# Substitutions in a minibinder against a Listeria winged helix-turn-helix protein

The surface this binder covers is a stretch of β-strand with its neighbouring loops and helices, where aromatic and aliphatic side chains lie among positively charged ones. It belongs to an ArnR1-like winged helix-turn-helix domain-containing protein from Listeria. All structures and binding outcomes here come from computational prediction rather than measurement.

Target sequence: MREDGKICALDLMRYLKNHGSFVLNISLPNELKIYSHKQVNEILETLFHYHLLFKIYGKRGLEKYSLTNRGKYVMNKIDSRI

The starting design, a 94-residue minibinder: MEKLSKEELKKAAEEFKKLLKKYKIKSKLKYKKDKSGNDYALVTVVDKNGEEWYPVISAAPPDEAGDLDYEDEDGNDVDAFPIEDMEEVIKSVQ

This is the structural model for those sequences.
Amino acid sequence: MREDGKICALDLMRYLKNHGSFVLNISLPNELKIYSHKQVNEILETLFHYHLLFKIYGKRGLEKYSLTNRGKYVMNKIDSRI
Amino acid sequence: MEKLSKEELKKAAEEFKKLLKKYKIKSKLKYKKDKSGNDYALVTVVDKNGEEWYPVISAAPPDEAGDLDYEDEDGNDVDAFPIEDMEEVIKSVQ
Repeated sequence: MREDGKICALDLMRYLKNHGSFVLNISLPNELKIYSHKQVNEILETLFHYHLLFKIYGKRGLEKYSLTNRGKYVMNKIDSRI
Repeated sequence: MEKLSKEELKKAAEEFKKLLKKYKIKSKLKYKKDKSGNDYALVTVVDKNGEEWYPVISAAPPDEAGDLDYEDEDGNDVDAFPIEDMEEVIKSVQ
């Protein structure tokens, strides 16, 4: 994963830890609006592949991403390092 | 994780439904089969904003569950979540 992708992934996981979930088909929250939708989608797919996220579908094709227990553990370990 | 029997799938789905009820989340449980014959449970939930979500519990092993085709009541593609993350799914739809 490239360095800019690592930064995006950390911001995504921190957002999910702090806000619980993220719905992809809605405009990006302020914390993430420095990234393009394409970059966010690519990073979500990467994190999903590593089992750090789960996804559930909603009505009209909404996609909600949340941290798995593994994802929360990883993010908590990262946050414990200043 | 290993493939779940029909009985194990029912137990997992009923556990999930019981947890949803505990947190006062409306749900409807339906058992289905994918095109390959694998059993899954579609658990339609309604969040506090009235929005419907379609979590799926699959009998398939986790390594295979992401490659299978699951459908909601209308035939749209949906995804399975890991059984160990039931409480995280509930938090996401509260």

Target residues are labelled as such, and all others are the binder's. At the start, Glu52 and Tyr54 form backbone hydrogen bonds with target Lys59 and Tyr57, while Trp53 lies across target Ile56, Tyr57, Gly58, Leu62 and Lys64. Asp85, Glu88 and Val89 gather around target Phe54. Salt bridges join Glu51, Asp79 and Glu88 to target Arg60, Lys55 and Lys72, respectively.

Each round applies three substitutions to the current lead, the best design so far, so any explanation involving a single residue is an inference.

## Round 1

Following Asp85 to Asn, Glu88 to His and Ser92 to Ala, the binder is predicted to bind less tightly than the starting design, which remains the lead.

Asn85 keeps its hydrogen bonds to target Asn69 but leaves target Phe54. His88 gains hydrogen bonds to target Leu67 and Asn69 while giving up the salt bridge to target Lys72. Ala92 retains its backbone bond to target Lys64. Removing two negative charges near a lysine may cost more than the new bonds return.

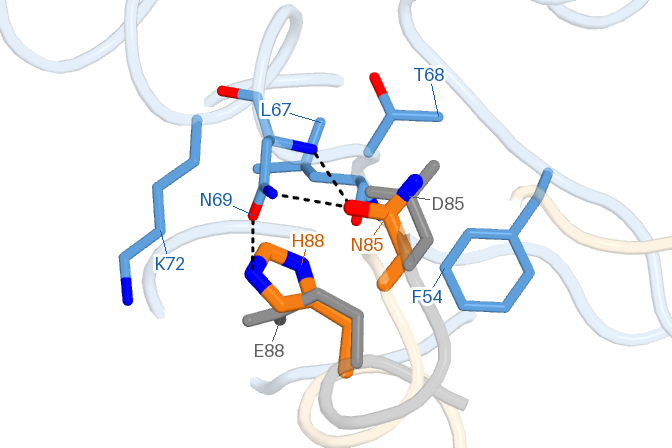
Glu88 to His and Asp85 to Asn near target Phe54, Asn69 and Lys72, with old side chains gray, new ones orange and target residues blue. These views use one predicted model apiece and draw its polar contacts as dashes; a bond that most other predictions lack is treated as absent in the text.

## Round 2

Under Glu51 to Lys, Phe81 to Leu and Glu88 to Met, the modelled interface becomes weaker, and the lead stands.

Lys51, in a helpful spot for an acid, cannot pair with the positive target Arg60. Met88 still rests against target Phe54 but loses target Lys72, and the Asp79 salt bridge also disappears. Leu81 sits closer against target Phe54, apparently too little compensation for the lost charge pairs.

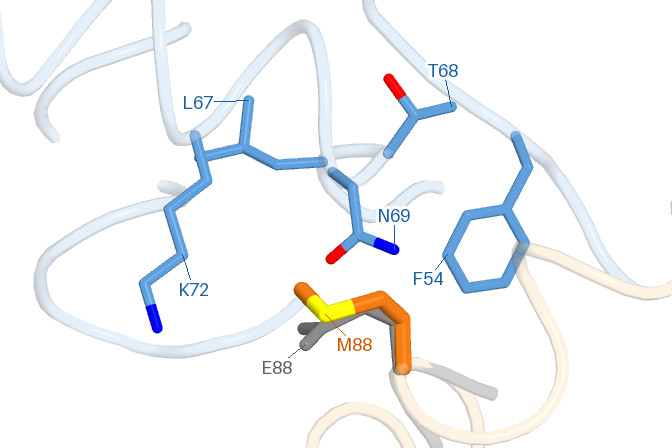
Glu88 to Met beside target Phe54, Asn69 and Lys72.

## Round 3

Owing to Gly66 to Pro, Glu73 to Asp and Asp79 to Asn, the predicted complex strengthens. All three are carried into the new lead.

Asn79 trades the salt bridge to target Lys55 and contact with target Tyr57 for contact with target Phe48. Pro66 grazes that same ring, and Pro55 now meets target Ile56. Position 73 stays off the interface. A neutral amide may suit the aromatic neighbour better than a carboxylate, and proline may stiffen the binder where glycine was flexible.

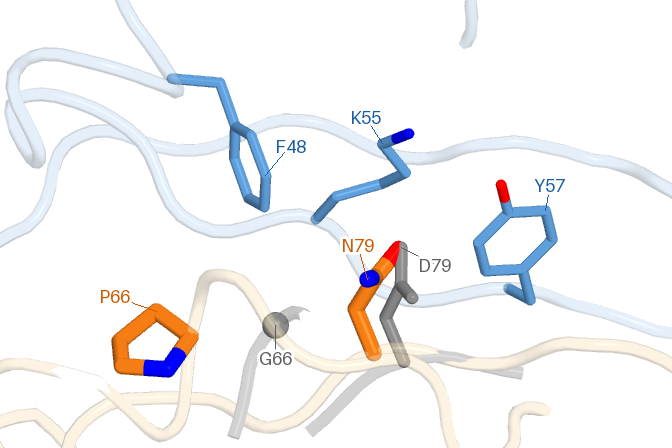
Asp79 to Asn and Gly66 to Pro with target Phe48, Lys55 and Tyr57.

## Round 4

With Asn76 to Arg, Phe81 to Val and Glu84 to Asn installed, the binder is predicted to be about equivalent to the current lead. None is kept.

The smaller Val81 leaves target Phe54, and Arg76 only brushes target Arg60. Asn84 preserves the hydrogen bond to target Asn69, which uses the binder's backbone. Pro66 settles against target Phe48 as Asn79 leaves it, so gains and losses may roughly cancel.

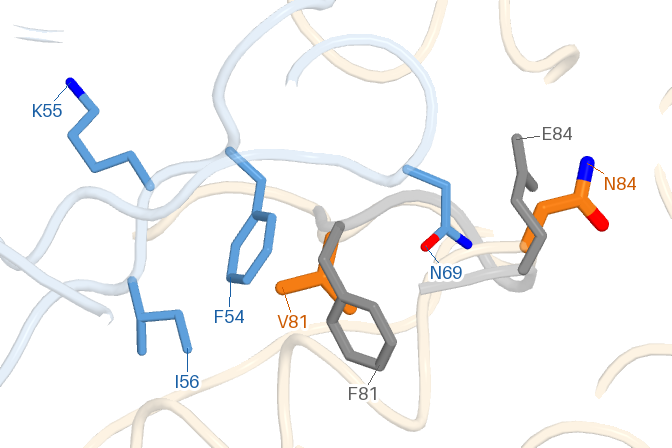
Phe81 to Val and Glu84 to Asn near target Phe54, Lys55, Ile56 and Asn69.

## Round 5

After Trp53 to Tyr, Tyr54 to Ile and Glu84 to Asn, predicted binding is worse than that of the current lead, which stays.

Tyr53 covers most of the tryptophan's patch but no longer reaches target Val23. Ile54 keeps the backbone bond to target Tyr57 and loses contact with target Gly58, while Asn84 bonds as before. The smaller side chains probably bury less of the target's strand, despite a new salt bridge from Asp47 to target Lys64.

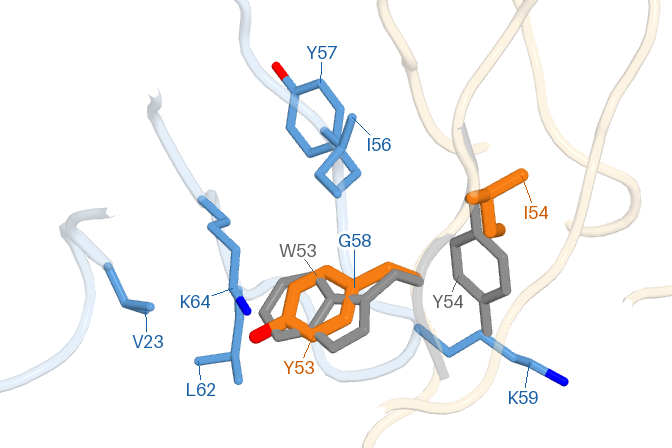
Trp53 to Tyr and Tyr54 to Ile over target Val23, Ile56, Tyr57, Gly58 and Lys59.

## Round 6

Val78 to Thr, Glu84 to Asp and Glu88 to Asp give a computed outcome that is strongly negative for binding. The lead is unchanged.

The more polar Thr78 largely withdraws from target Tyr57. Asp88 keeps the salt bridge to target Lys72 but, being a carbon shorter, no longer lies along that side chain. Asp84 retains the backbone bond. Looser nonpolar contact may contribute, though these modest changes do not fully explain so large a drop.

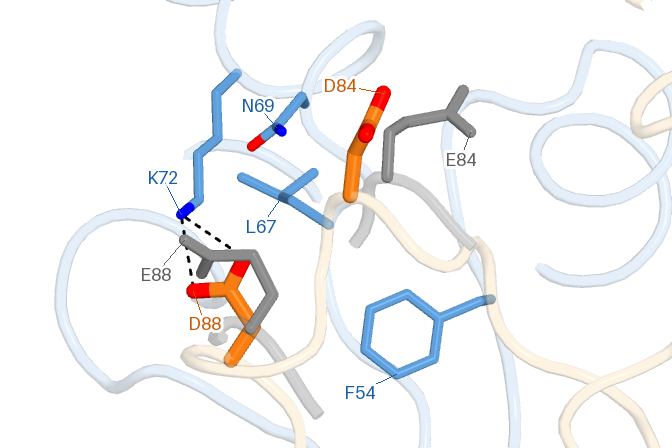
Glu88 to Asp and Glu84 to Asp near target Phe54, Asn69 and Lys72.

## Round 7

Following Trp53 to Tyr, Pro55 to Asn and Glu84 to Lys, the binder is expected to bind far less tightly, and the variant is dropped.

The prediction cannot place it reliably on the target, so its contacts are unknown. In the lead, both Trp53 and Pro55 touch target Ile56. Shrinking one and making the other polar could undermine that patch, while Lys84 brings positive charge toward an already basic surface.

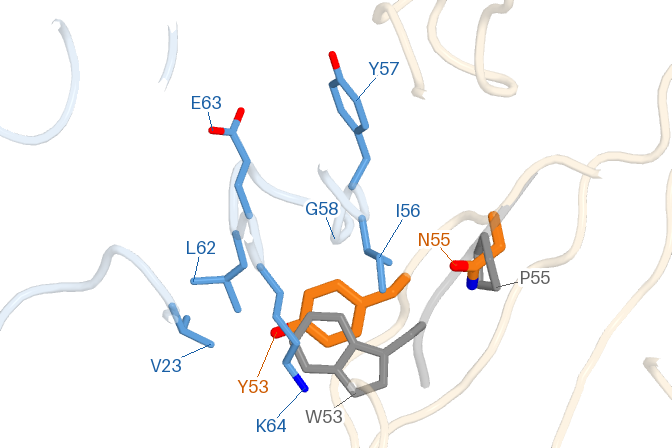
Trp53 to Tyr and Pro55 to Asn with target Val23, Ile56, Leu62 and Lys64.

## Round 8

Under Glu52 to Arg, Trp53 to Tyr and Asp63 to Ala, the predicted interface weakens, so the current lead holds.

Arg52 loses the backbone bond to target Lys59, and neighbouring Glu51 loses its salt bridge. Tyr53 gives up target Val23, Tyr57 and Leu62. Position 63 remains at the fringe of target His51. A positive side chain near target Lys59 and Arg60, combined with a smaller ring, plausibly loosens the strand pairing.

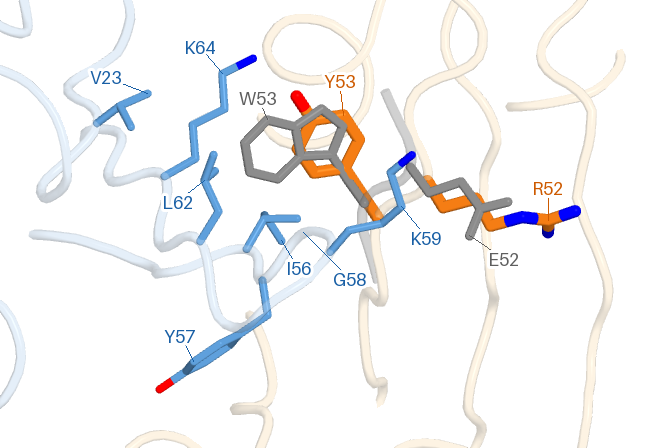
Trp53 to Tyr and Glu52 to Arg along target Ile56, Tyr57, Gly58 and Lys59.

## Round 9

Owing to Glu2 to Arg, Pro55 to Ala and Glu88 to Gln, the modelled complex weakens. None is carried forward.

Gln88 keeps glutamate's contacts with target Phe54 and Lys72, but exchanges the salt bridge for a hydrogen bond to the backbone of target Leu67. Ala55 scarcely reaches target Ile56, and Arg2 is off the interface. The charge at 88 may matter, although the Glu51 salt bridge and Glu52 backbone bond are lost too.

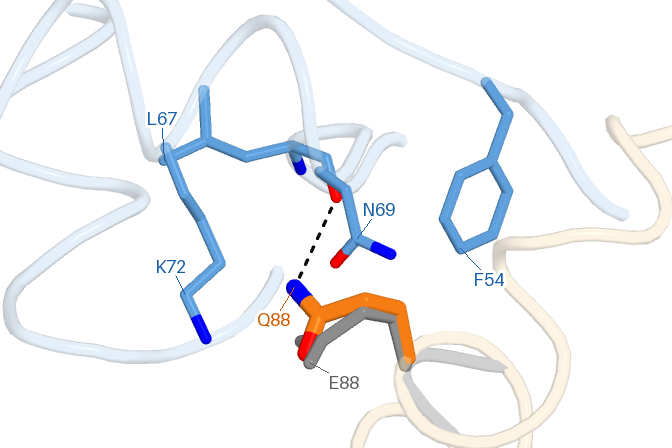
Glu88 to Gln among target Phe54, Leu67, Asn69 and Lys72.

## Round 10

With Met1 to Gly, Ala65 to Leu and Glu84 to Asn installed, the design is predicted to be a superior binder. It becomes the current lead, keeping all three.

Neither Gly1 nor Leu65 makes steady contact, and Asn84 keeps the same backbone bond. The gains appear next to position 65: Pro66 settles against target Phe48 and His51, and Asp67 hydrogen-bonds to target His49, while Pro55 eases off target Ile56. Leu65 may reposition its helix, but no variant tests it alone.

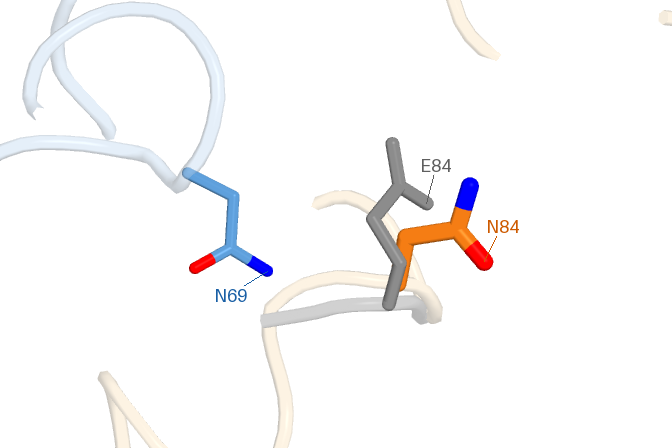
Glu84 to Asn beside target Asn69.

## Round 11

After Glu15 to Lys, Asn76 to Arg and Gln94 to Leu, predicted binding is on par with that of the current lead, which is retained.

Positions 15 and 94 stay clear of the target, and Arg76 only skims target Lys59. Asp77 takes over from Val78 against target Tyr57. The Asn79 hydrogen bond to that tyrosine and the Asp85 contact with target Phe54 lapse, suggesting that neither is essential.

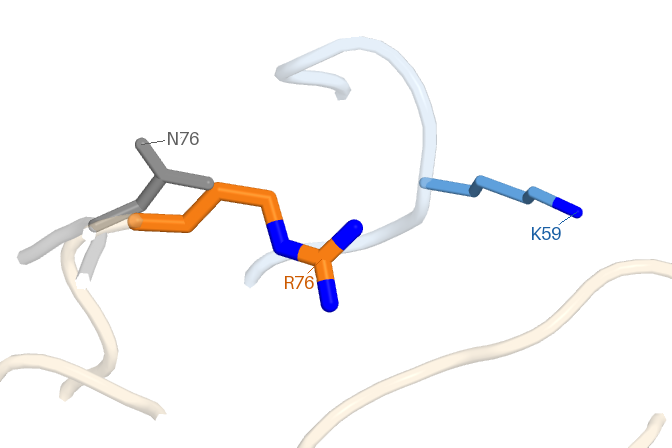
Asn76 to Arg near target Lys59.

## Round 12

For Trp53 to Gln, Asp63 to Asn and Pro66 to Met, the computed effect on binding is strongly negative, and the lead stands.

No dependable binding arrangement emerges. Glutamine lacks the broad ring that covers target Ile56 and Leu62, and flexible methionine replaces the proline seated against target Phe48, His49 and His51. Either could be responsible, whereas Asp63 has little contact to lose.

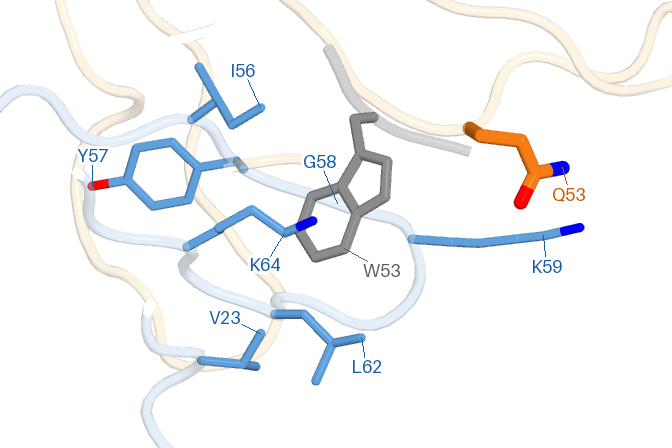
Trp53 to Gln, overlaid on the earlier design's pose, with target Ile56, Tyr57, Leu62 and Lys64.

## Round 13

Following Asp47 to Gln, Val78 to Thr and Phe81 to Arg, the binder is predicted to bind much less tightly. The variant is set aside.

Arg81 leaves target Phe54 for target Phe48, Lys55 and Tyr57, putting like charges close together. Thr78 swaps contact with target Tyr57 for a hydrogen bond to the backbone of target Gly58, and Gln47 grazes target Lys64. Pro66 loses its whole patch, suggesting a shifted binder, perhaps driven by repulsion.

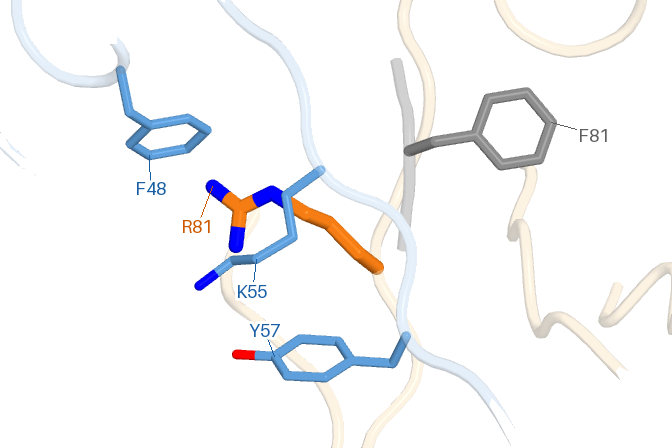
Phe81 to Arg with target Phe48, Lys55 and Tyr57, the old binder overlaid on the new pose.

## Round 14

Under Pro66 to Lys, Asp85 to Gln and Val89 to Asp, the interface is expected to become far weaker. The lead is unchanged.

The variant's position on the target is too uncertain to read contacts from. Asp89 puts a charge where valine meets target Phe54, and Lys66 puts another where proline meets aromatic rings. Burying either would probably be costly, and the longer Gln85 may disturb the bonds to target Asn69.

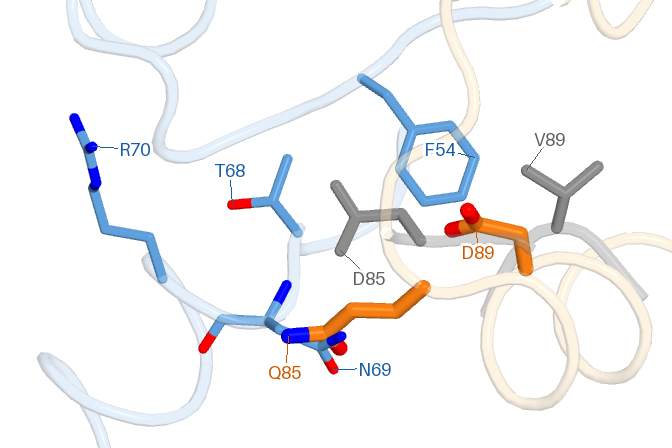
Asp85 to Gln and Val89 to Asp, overlaid on the earlier design's pose, near target Phe54, Thr68 and Asn69.

## Round 15

Owing to Trp53 to Gly, Pro66 to Trp and Asp67 to His, the predicted complex weakens sharply, and none is kept.

Again the binder cannot be positioned with confidence. Gly53 removes the entire side chain that covers the target's strand. Bulky Trp66 may not fit the proline's place, and His67 replaces the carboxylate bonded to target His49.

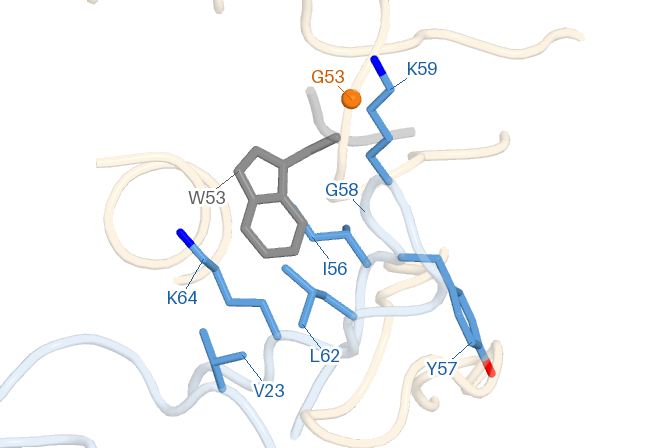
Trp53 to Gly, overlaid on the earlier design's pose, with target Ile56, Gly58, Leu62 and Lys64.

## Round 16

With Asp63 to Trp, Asp85 to Glu and Glu88 to Leu installed, the model gives an inferior binder, so the lead stays.

Leu88 contacts target Phe54, Thr68, Asn69 and Lys72 but cannot form a salt bridge. Glu85 keeps its bonds to target Asn69, though it and Phe81 both leave target Phe54. Trp63 remains marginal despite its size. Wider contact at 88 apparently fails to offset these losses.

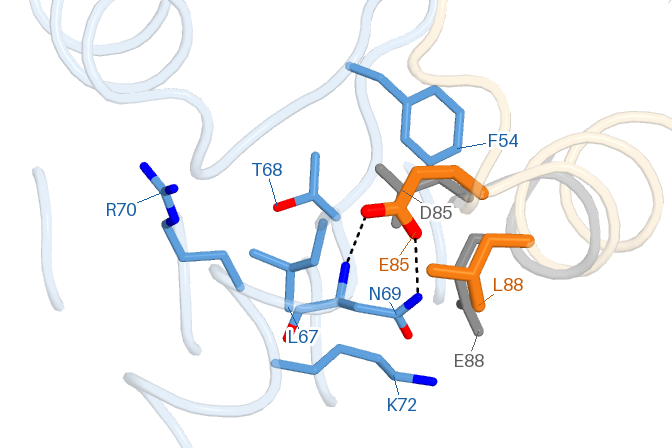
Glu88 to Leu and Asp85 to Glu around target Phe54, Thr68, Asn69 and Lys72.

## Round 17

After Pro55 to Leu, Asp77 to Ala and Asn79 to Glu, modelled binding is worse than that of the current lead, which is retained.

Leu55 gains contact with target Ile56, and Ala77 stays peripheral. Glu79 keeps asparagine's neighbours but loses the hydrogen bond to target Tyr57 and forms no salt bridge with target Lys55. Asp67 also releases target His49. The result is consistent with a neutral side chain suiting position 79, as in round 3.

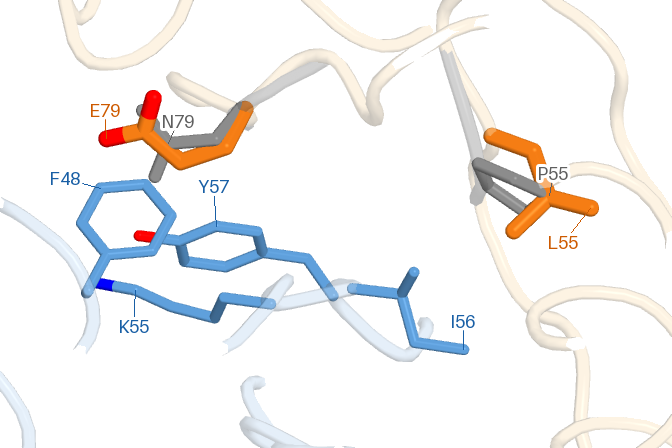
Asn79 to Glu and Pro55 to Leu with target Phe48, Lys55, Ile56 and Tyr57.

## Round 18

Asp63 to Asn, Pro66 to Ala and Val93 to Ala are computed to be strongly negative for binding. The lead holds.

Ala66 keeps target Phe48 but loses target His49 and His51, and the Asp67 hydrogen bond goes as well. Positions 63 and 93 contact the target only lightly before and after. This points toward the proline ring, although Ala93 could also affect the binder's fold.

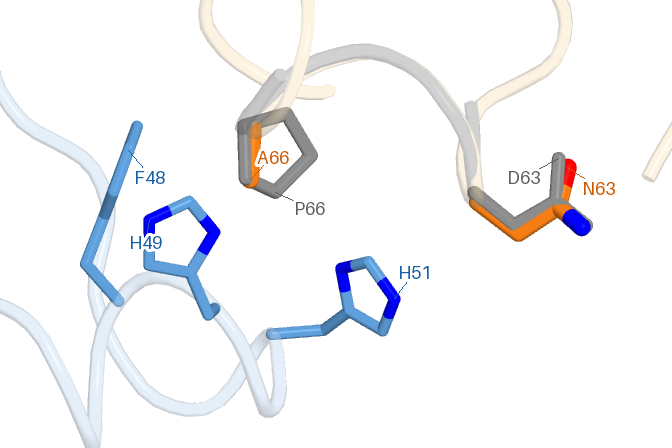
Pro66 to Ala and Asp63 to Asn beside target Phe48, His49 and His51.

## Round 19

Following Glu52 to Met, Glu88 to Asp and Val89 to Phe, the binder is predicted to bind far less tightly, and the variant is dropped.

No trustworthy complex is obtained. Phe89 may be too large for valine's place against target Phe54, while Asp88 shortens the reach toward target Lys72. Met52 removes a negative charge near the target's basic loop.

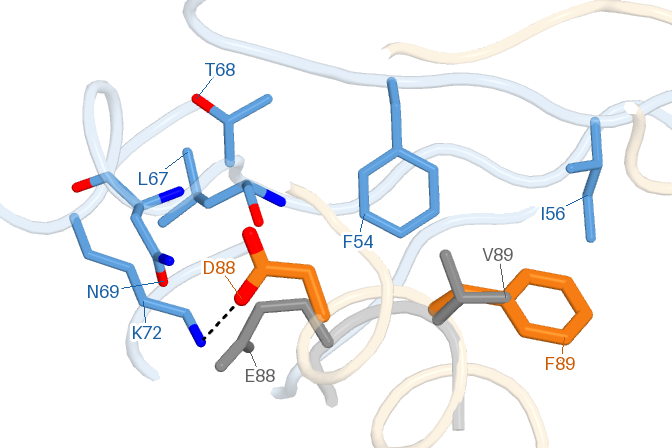
Glu88 to Asp and Val89 to Phe near target Phe54, Ile56 and Lys72.

## The final design

The best design overall is the round 10 lead, which has a confidently modelled interface and is predicted to bind better than the start. It carries Met1 to Gly, Ala65 to Leu, Gly66 to Pro, Glu73 to Asp, Asp79 to Asn and Glu84 to Asn.

Final sequence: GEKLSKEELKKAAEEFKKLLKKYKIKSKLKYKKDKSGNDYALVTVVDKNGEEWYPVISAAPPDELPDLDYEDDDGNDVNAFPINDMEEVIKSVQ

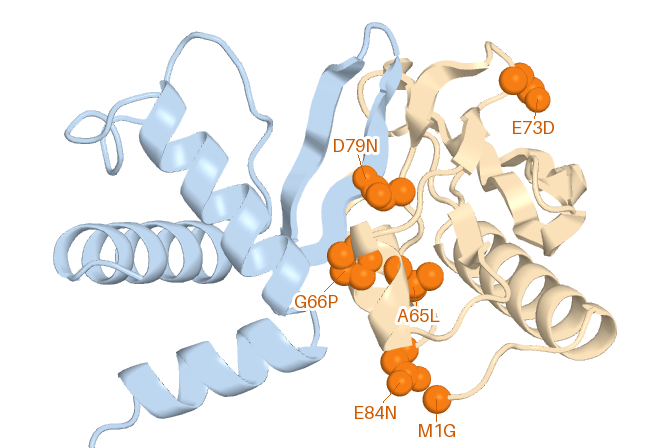
The whole final complex, with the target pale blue, the binder pale orange and side chains that differ from the start as orange spheres.

## What this target wants from a binder

Since substitutions always come in groups, these preferences are patterns across variants. Along the target's strand, the predictions favor backbone pairing through positions 52 and 54, with a large aromatic at 53 over target Ile56, Leu62 and Lys64. Every variant lacking Trp53 fares worse, even with tyrosine. Glu51 supplies a partner for target Arg60.

Around target Phe54, they favor compact, nonpolar Val89, Asp85 bonded to target Asn69, and Glu88, whose length and charge both suit target Lys72. Position 84 bonds through its backbone and accepts glutamate or asparagine.

At target Phe48, His49 and His51, they favor Pro66, with Asp67 as a hydrogen-bond partner. Neutral Asn79 and nonpolar Val78 suit the neighbouring surface around target Tyr57.

The predictions disfavor positive charges at 51, 52, 81 and 84 near this basic surface, any tested replacement of Pro66, and charge or extra bulk at 89. Additional contacts alone do not ensure better predicted binding, particularly when they cost the salt bridge to target Lys72.